# Designing a minibinder against a DUF3168 domain-containing protein

The target, a DUF3168 domain-containing protein: MEEKEKLTIQDAGNAQKGILALALAYPDYPKLFKADNTTIRWNSVNTDRSIGLFPMQGAVYLKKYVSGSYVAQMPFQMVYKCAPTTNKASIEAQDMLNSLAAWMEESGIEFKDPHLTLQSIARTSPVFGSEQDDKTVMYAVNMQLKYFYKK

The starting binder, 78 residues long: GSEEEAERFARRAERILEEMEADLVLRPMFRAMAARGEFDMEEFISSLEFLANQVKDDPDFRDLYENTSRLLEALRRQ

Predicted structure:
Amino acid sequence: MEEKEKLTIQDAGNAQKGILALALAYPDYPKLFKADNTTIRWNSVNTDRSIGLFPMQGAVYLKKYVSGSYVAQMPFQMVYKCAPTTNKASIEAQDMLNSLAAWMEESGIEFKDPHLTLQSIARTSPVFGSEQDDKTVMYAVNMQLKYFYKK
Amino acid sequence: GSEEEAERFARRAERILEEMEADLVLRPMFRAMAARGEFDMEEFISSLEFLANQVKDDPDFRDLYENTSRLLEALRRQ
């Protein structure tokens, strides 16, 4: 199809904006969320029915080469906070995150800086849930953006 | 039939996007939905409405909001 359909960012310092823009471009949110209050944010979630993308800890450099080139990563987590009242609602929340993750893995991003090349966006965990004090559940999936810098 | 109607809708959306210049989010979103077989204009409009709502108050995405709103207006006029 078209090799230029991927989202473009200027450099590694803008990778967070690129990941957020990619998540915003996911076309199936309306099928998954009928409510108009679902929000998508970087580094935060609202009190209910929201998606957050969070940077995660991890080594920045995965490999360094003698030339000065390197492979680097930006690990991040996608979180969906909701209050499921049924097993069906819980499964649907997990399916949504898996679908969003698949969208990000298949779409990818493109850097404007010619020294930078995307290697992958990939899930690094299954979806998992964590119950909160307010009876909501935070469903999460860990992701990795991996890229190559050519000196 | 319905394949012809979907293709006609997809061409209309594509023409509007071409007139708006390249956009980091809107063009890839359109291409992804067009690649699914029959293009569904109502689904595309729903996706654009969701996107607009997400970015309407974010100064980092002001241009995206404006472009999304203009696209929605053009598509709703038929």
């Amino acid at each position: 199809m078209e090799e230029k359909e991927k989202l473009t960012i200027q450099d590694a310092g803008n990778a967070q904006k690129g990941i957020l823009a990619l998540a915003l471009a996911y076309p199936d949110y309306p099928k998954l969320f009928k409510a108009d209050n679902t929000t998508i944010r970087w580094n935060s979630v609202n009190t209910d029915r929201s998606i957050g993308l969070f940077p995660m800890q991890g080594a920045v450099y995965l490999k360094k080469y003698v030339s000065g080139s390197y492979v680097a990563q930006m690990p991040f987590q996608m979180v969906y906070k909701c209050a499921p009242t049924t097993n069906k609602a819980s499964i649907e929340a997990q399916d949504m995150l898996n679908s969003l993750a698949a969208w990000m893995e298949e779409s990818g991003i493109e850097f404007k800086d010619p020294h930078l090349t995307l290697q992958s966006i990939a899930r690094t965990s299954p979806v998992f849930g964590s119950e909160q004090d307010d009876k909501t559940v935070m469903y999460a999936v860990n992701m990795q953006l991996k890229y190559f810098y050519k000196k | 039939g319905s394949e012809e109607e979907a293709e006609r809708f997809a061409r209309r959306a594509e023409r509007i996007l071409e007139e708006m210049e390249a956009d980091l989010v809107l063009r890839p979103m359109f291409r992804a939905m067009a690649a699914r077989g029959e293009f569904d204009m109502e689904e595309f409009i729903s996706s654009l409405e969701f996107l607009a709502n997400q970015v309407k108050d974010d100064p980092d995405f002001r241009d995206l909001y404006e472009n999304t709103s203009r696209l929605l207006e053009a598509l709703r006029r038929q």

The binder meets the target mainly through its helices 2 and 3. They cover a largely nonpolar helical surface made of target Leu20, Ala21, Leu24 and Ala25, and extend toward target Pro27, Tyr29, Ile40 and Trp103. Target Asp28 and Lys31 form a charged edge.

All structures and outcomes here reflect how a prediction model sees the interface, and none was measured in a lab. Each variant is built on the best design so far and compared with it.

## Helix 2 and the loop after helix 3

What does Leu24→Gln/Arg31→Pro do to the binder? It ranks lower than the starting design. Binder Leu24 lies against target Leu7 and binder Arg31 has no steady partner, but with both changed the model cannot place the binder reliably. Proline lacks the backbone NH that a helix needs and may disrupt helix 2, though the polar glutamine could share the blame.

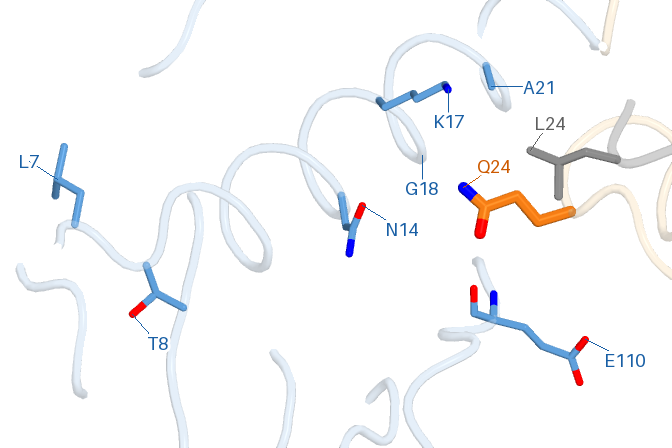
Binder Leu24→Gln near target Leu7, Thr8 and Ala21, with the old side chain gray, the new one orange and target residues blue. Each close-up shows one of several predicted models, with close polar atoms joined by dashes; only those that persist from model to model count as bonds in the text.

How does Phe61→Tyr fare in the binder's loop? The ranking hardly moves, and Phe61 stays. Phenylalanine rests on target Leu20 and Leu24. Tyrosine touches target Lys17, Leu20 and Ala21 and hydrogen-bonds to the Lys17 backbone, so the new interactions may simply offset the lost contact with target Leu24.

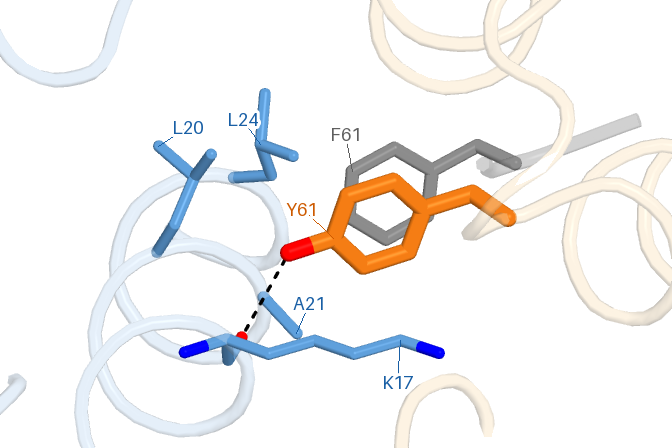
Binder Phe61→Tyr beside target Lys17, Leu20, Ala21 and Leu24.

## Helix 3 and helix 2 along the target's surface

What comes of Glu43→Asp on helix 3? It is expected neither to help nor to hurt, and is not kept. Binder Glu43 both leans on target Lys31 and forms a salt bridge with it. The shorter aspartate retains only the bridge, which suggests that charge matters more than length here.

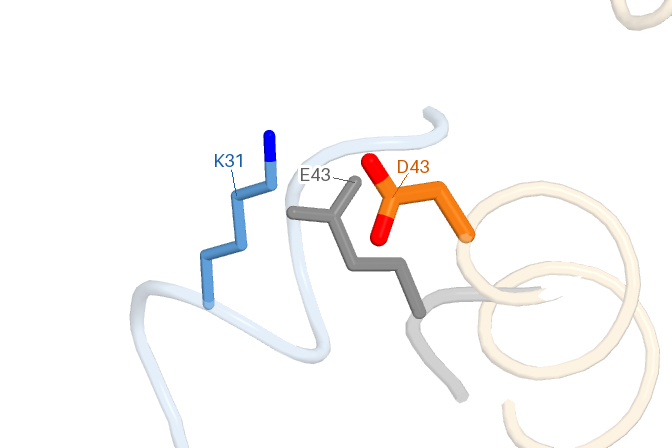
Binder Glu43→Asp next to target Lys31.

And the pair Glu43→Asp/Leu51→Glu? This variant ranks lower, with no dependable binding arrangement. Since Asp43 alone is neutral, suspicion falls on Glu51. Binder Leu51 sits against target Leu24, and a carboxylate there would probably give up contact with water without finding a charged partner.

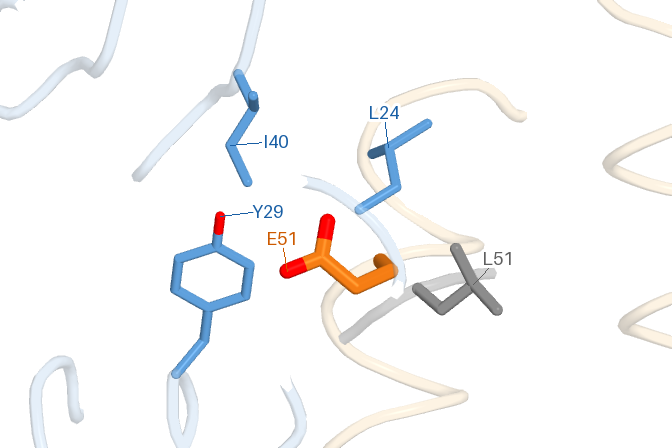
Binder Leu51→Glu near target Leu24, Tyr29 and Ile40, with the variant laid onto the earlier design's pose.

Where does Leu24→Phe/Met29→Pro leave the design? Lower in the ranking. Binder Leu24 and Met29 touch target Leu7 and Ala25 respectively, whereas the variant finds no settled position. Proline could both distort helix 2 and remove methionine's nonpolar reach, but this pair cannot separate its effect from that of the phenylalanine.

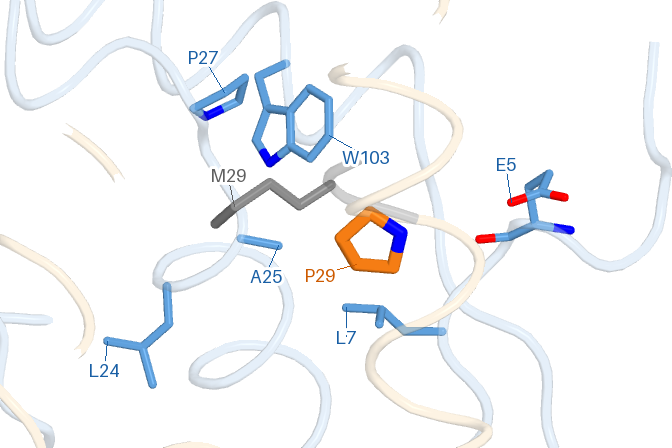
Binder Met29→Pro near target Ala25, Pro27 and Trp103, with the variant laid onto the earlier design's pose.

What is the effect of Leu24→Ala? The variant ranks about level, so the starting design stands. Alanine still touches target Leu7, as leucine does, implying that the rest of the leucine side chain contributes little.

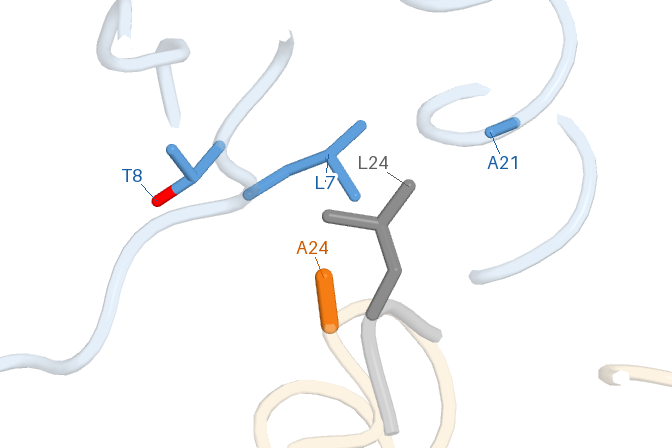
Binder Leu24→Ala beside target Leu7, Thr8 and Ala21.

## The charged edge and nearby helix 3

How is Arg36→Phe judged? It is expected to hurt a great deal. Binder Arg36 forms a salt bridge with target Asp28, despite lying near the like-charged target Lys31. Phenylalanine cannot make that bridge, and the modelled placement becomes uncertain. The attraction to Asp28 appears to outweigh any repulsion from Lys31.

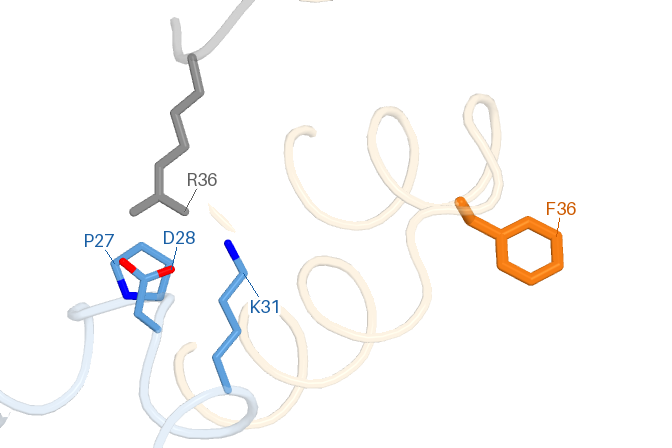
Binder Arg36→Phe near target Pro27, Asp28 and Lys31, with the variant laid onto the earlier design's pose.

What about Arg36→Tyr/Leu51→Ala? It ranks far lower and yields no trustworthy complex. Tyrosine lacks the charge that pairs with target Asp28, and alanine offers target Leu24 less surface than leucine does. The previous variant suggests that losing the arginine could be enough, so the cost of Ala51 is unknown.

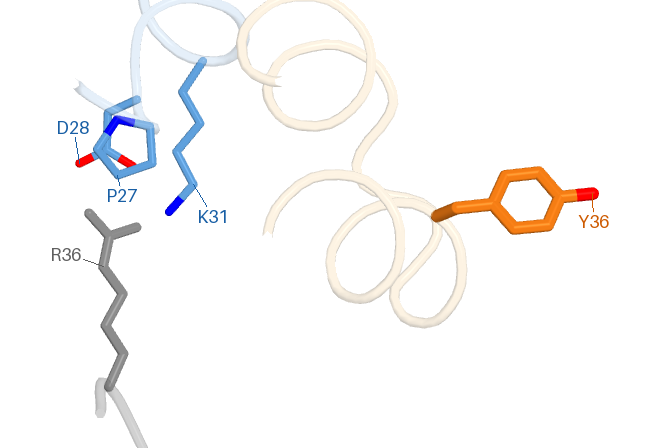
Binder Arg36→Tyr near target Pro27, Asp28 and Lys31, with the variant laid onto the earlier design's pose.

Does Asn53→Arg change anything? Its rank is essentially unchanged, and it is set aside. Binder Asn53 only grazes target Asp36. Arginine could in principle pair with that acid, yet it makes no lasting contact. An opposite charge nearby does not guarantee a salt bridge.

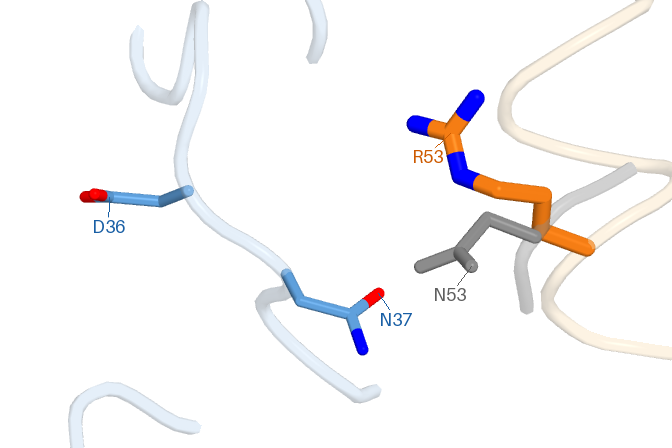
Binder Asn53→Arg near target Asp36 and Asn37.

## Around the target's Leu20 and Ala21

What does Leu24→Phe do by itself? It ranks higher and becomes the best design so far. Where binder Leu24 touched target Leu7, the ring lies against target Gly18 and Ile109. Glycine has no side chain, which probably leaves room for a broad, flat group. The result also points to proline as the problem in Leu24→Phe/Met29→Pro.

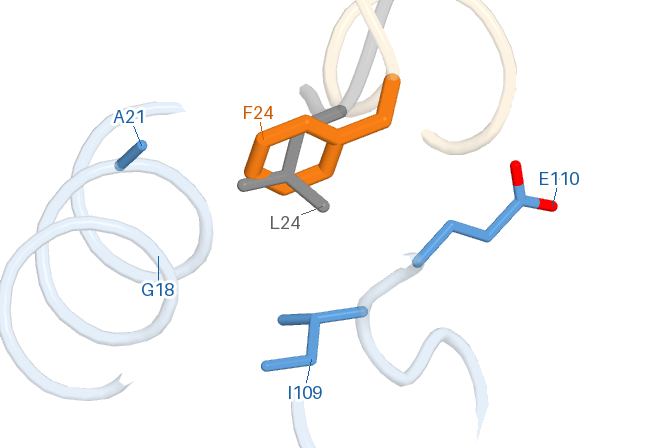
Binder Leu24→Phe beside target Gly18, Ala21, Ile109 and Glu110, with the old binder laid onto the new pose.

With Phe24 in place, how does Phe61→Gln compare? The mutation is expected to hurt. Binder Phe61 now covers target Leu20, Ala21 and Leu24, while glutamine merely brushes Leu20. The binder shifts, its Met29 reaching target Trp103 and its Val25 leaving target Ala25. Given that tyrosine was tolerated, this nonpolar patch seems to favor an aromatic ring.

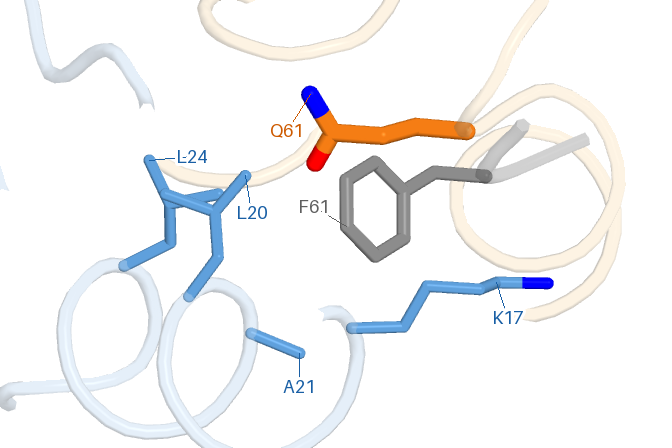
Binder Phe61→Gln beside target Lys17, Leu20, Ala21 and Leu24.

## Near the target's Thr38 and Ile40

What follows from Phe50→Leu/Glu66→Trp? A far lower rank, and no convincing fit to the target. Binder Phe50 nestles among target Tyr29, Ala35, Thr38 and Ile40, a space that the smaller leucine may fill poorly. Binder Glu66 on helix 4 has no steady target contact, but tryptophan there could affect the binder's fold, so neither mutation can be singled out.

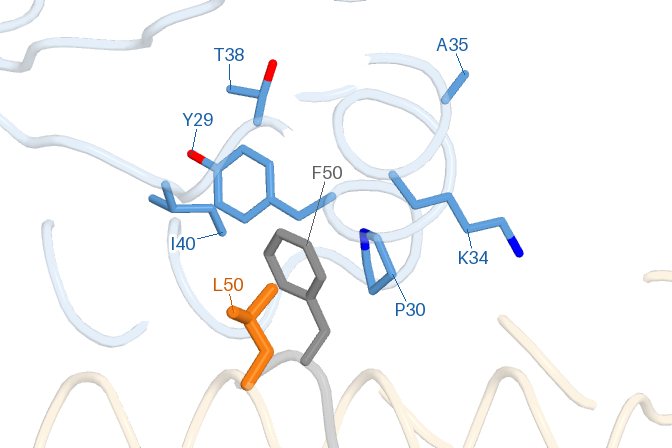
Binder Phe50→Leu among target Tyr29, Ala35, Thr38 and Ile40.

How does Gln54→His turn out? It ranks lower. Binder Gln54 touches target Leu24 and Ile40 and hydrogen-bonds to the backbone of target Thr38 and Ile40. Histidine keeps only the Leu24 contact, although binder Pro28 settles onto target Ser107. The rigid ring probably cannot put its polar atoms where the flexible glutamine does.

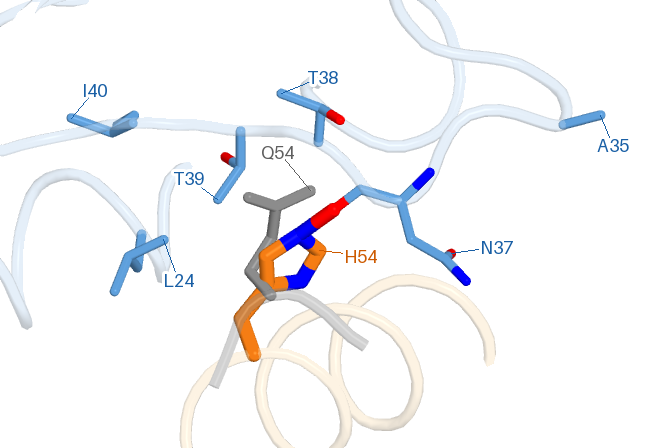
Binder Gln54→His beside target Leu24, Thr38 and Ile40.

And Gln54→Asn? This ranks far lower. Asparagine has the same amide on a side chain one carbon shorter, and it retains the contact with target Leu24 but makes no backbone hydrogen bonds. The binder shifts, and its Phe50 loses target Ile40. Reach appears to matter as much as the chemical group.

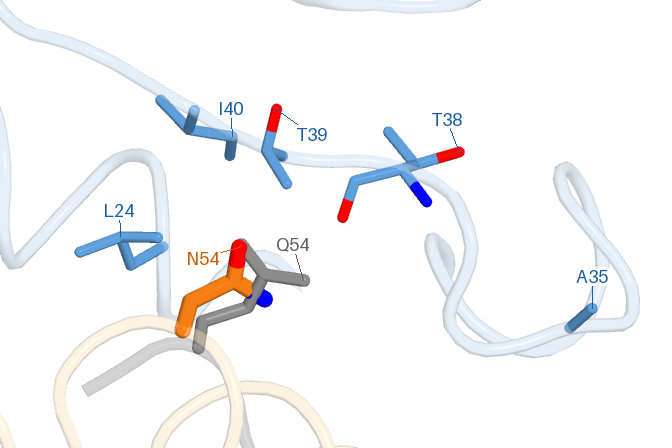
Binder Gln54→Asn beside target Leu24, Thr38 and Ile40.

## Helix 4 and the tail

What is the verdict on Leu71→Ile/Arg77→Ala? The pair is expected to help, and both mutations join Phe24 in the best design so far. Neither binder position, 71 in helix 4 or 77 in the tail, touches the target steadily before or after. The contacts do not explain the gain, and neither mutation can be credited alone.

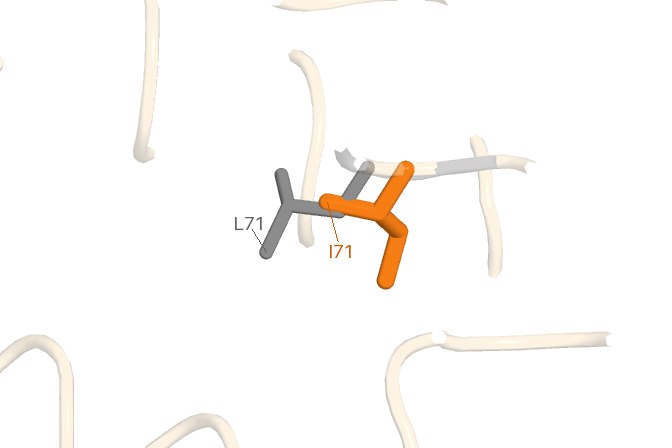
Binder Leu71→Ile, with no target residue close enough to be drawn.

How does Arg70→Trp fare on the same helix? It ranks far lower. Neither side chain holds a target contact. Elsewhere, binder Phe24 and Phe61 pick up target Leu7, and binder Arg27 forms a salt bridge with target Glu110. These additions do not account for the drop, and they show that more contacts need not mean a higher rank.

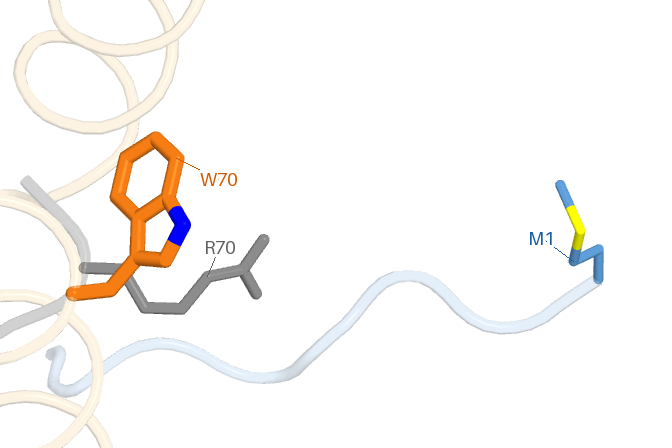
Binder Arg70→Trp, with target Met1 in view.

## The face of helix 2

What happens with Val25→Ile? It is expected to hurt. Binder Val25 fits against target Ala21 and Ala25, and isoleucine keeps both while adding target Leu7. The binder moves, however. Its Met29 gains target Pro27, but its Phe24 loses target Ile109 and Glu110, and its Phe50 loses target Ala35. The extra carbon may be enough to displace these rings.

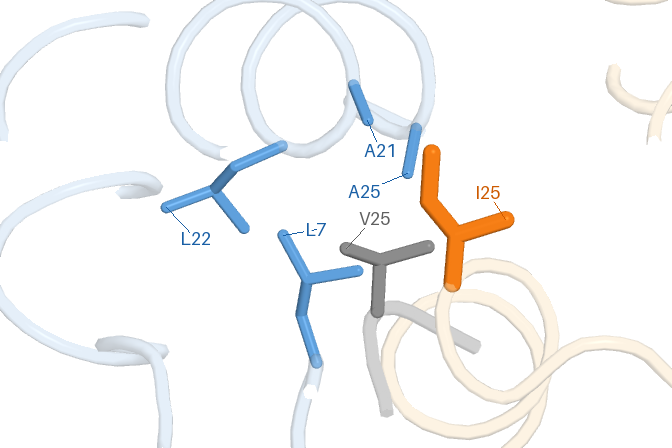
Binder Val25→Ile beside target Leu7, Ala21, Leu22 and Ala25.

What does Pro28→Gln bring? The variant ranks far higher and is kept. Binder Pro28 only skims target Trp103 and Ser107, whereas glutamine lies against Ser107 and hydrogen-bonds to its backbone. Binder Val25 gains target Leu22, binder Met29 gains target Pro27, and binder Arg27 pairs with target Glu110, while binder Gln54 gives up its bond to target Ile40. Both the new hydrogen bond and a more regular helix without proline may contribute.

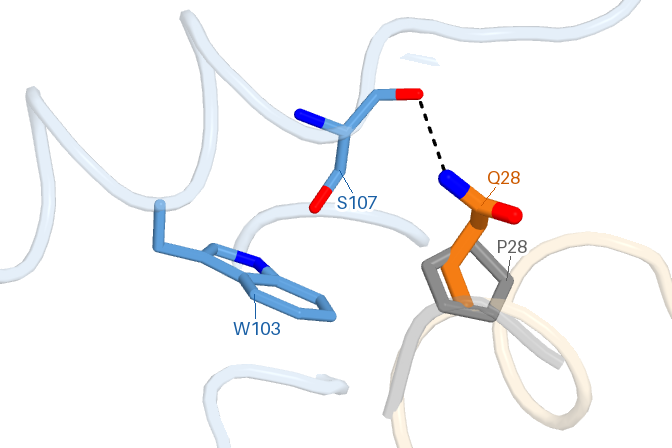
Binder Pro28→Gln beside target Trp103 and Ser107.

## The whole interface

The best design overall carries Leu24→Phe/Pro28→Gln/Leu71→Ile/Arg77→Ala. It ranks far higher than the starting binder, and its interface is predicted with confidence.

Its sequence: GSEEEAERFARRAERILEEMEADFVLRQMFRAMAARGEFDMEEFISSLEFLANQVKDDPDFRDLYENTSRILEALRAQ

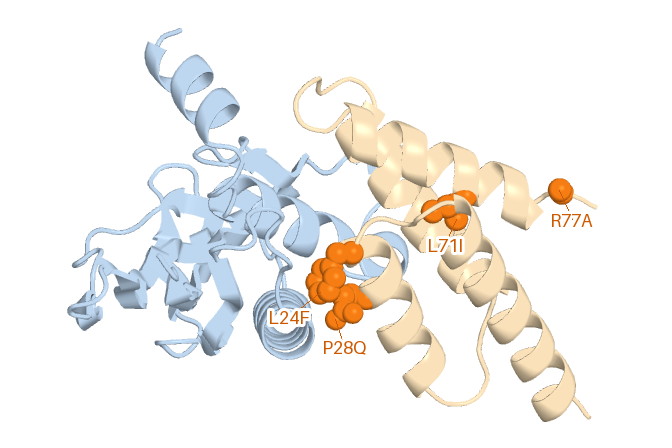
The final complex, with the target pale blue, the binder pale orange and the side chains that differ from the start as orange spheres.

What does this target want from a binder? The predictions favor well-fitted nonpolar side chains. Binder position 24 does best with phenylalanine, which ends up against target Gly108, Ile109 and Glu110, and position 61 suits an aromatic ring over target Leu20 and Ala21. Valine is preferred to isoleucine at 25. Binder Met29, Phe50 and Leu51 also look worth keeping, though they were changed only in pairs.

Among the polar positions, the predictions favor glutamine at binder 28 and 54, reaching the backbone of target Ser107 and Thr38 respectively. They also favor arginine at 36 opposite target Asp28, and accept either acid at 43 opposite target Lys31. Binder Arg27 adds a modelled salt bridge to target Glu110.

The predictions argue against proline within helix 2, a negative charge at 51, an aromatic ring at 36, histidine or asparagine at 54, glutamine at 61 and tryptophan at 70. Positions away from the interface can move the ranking in either direction, so contacts alone are an incomplete guide.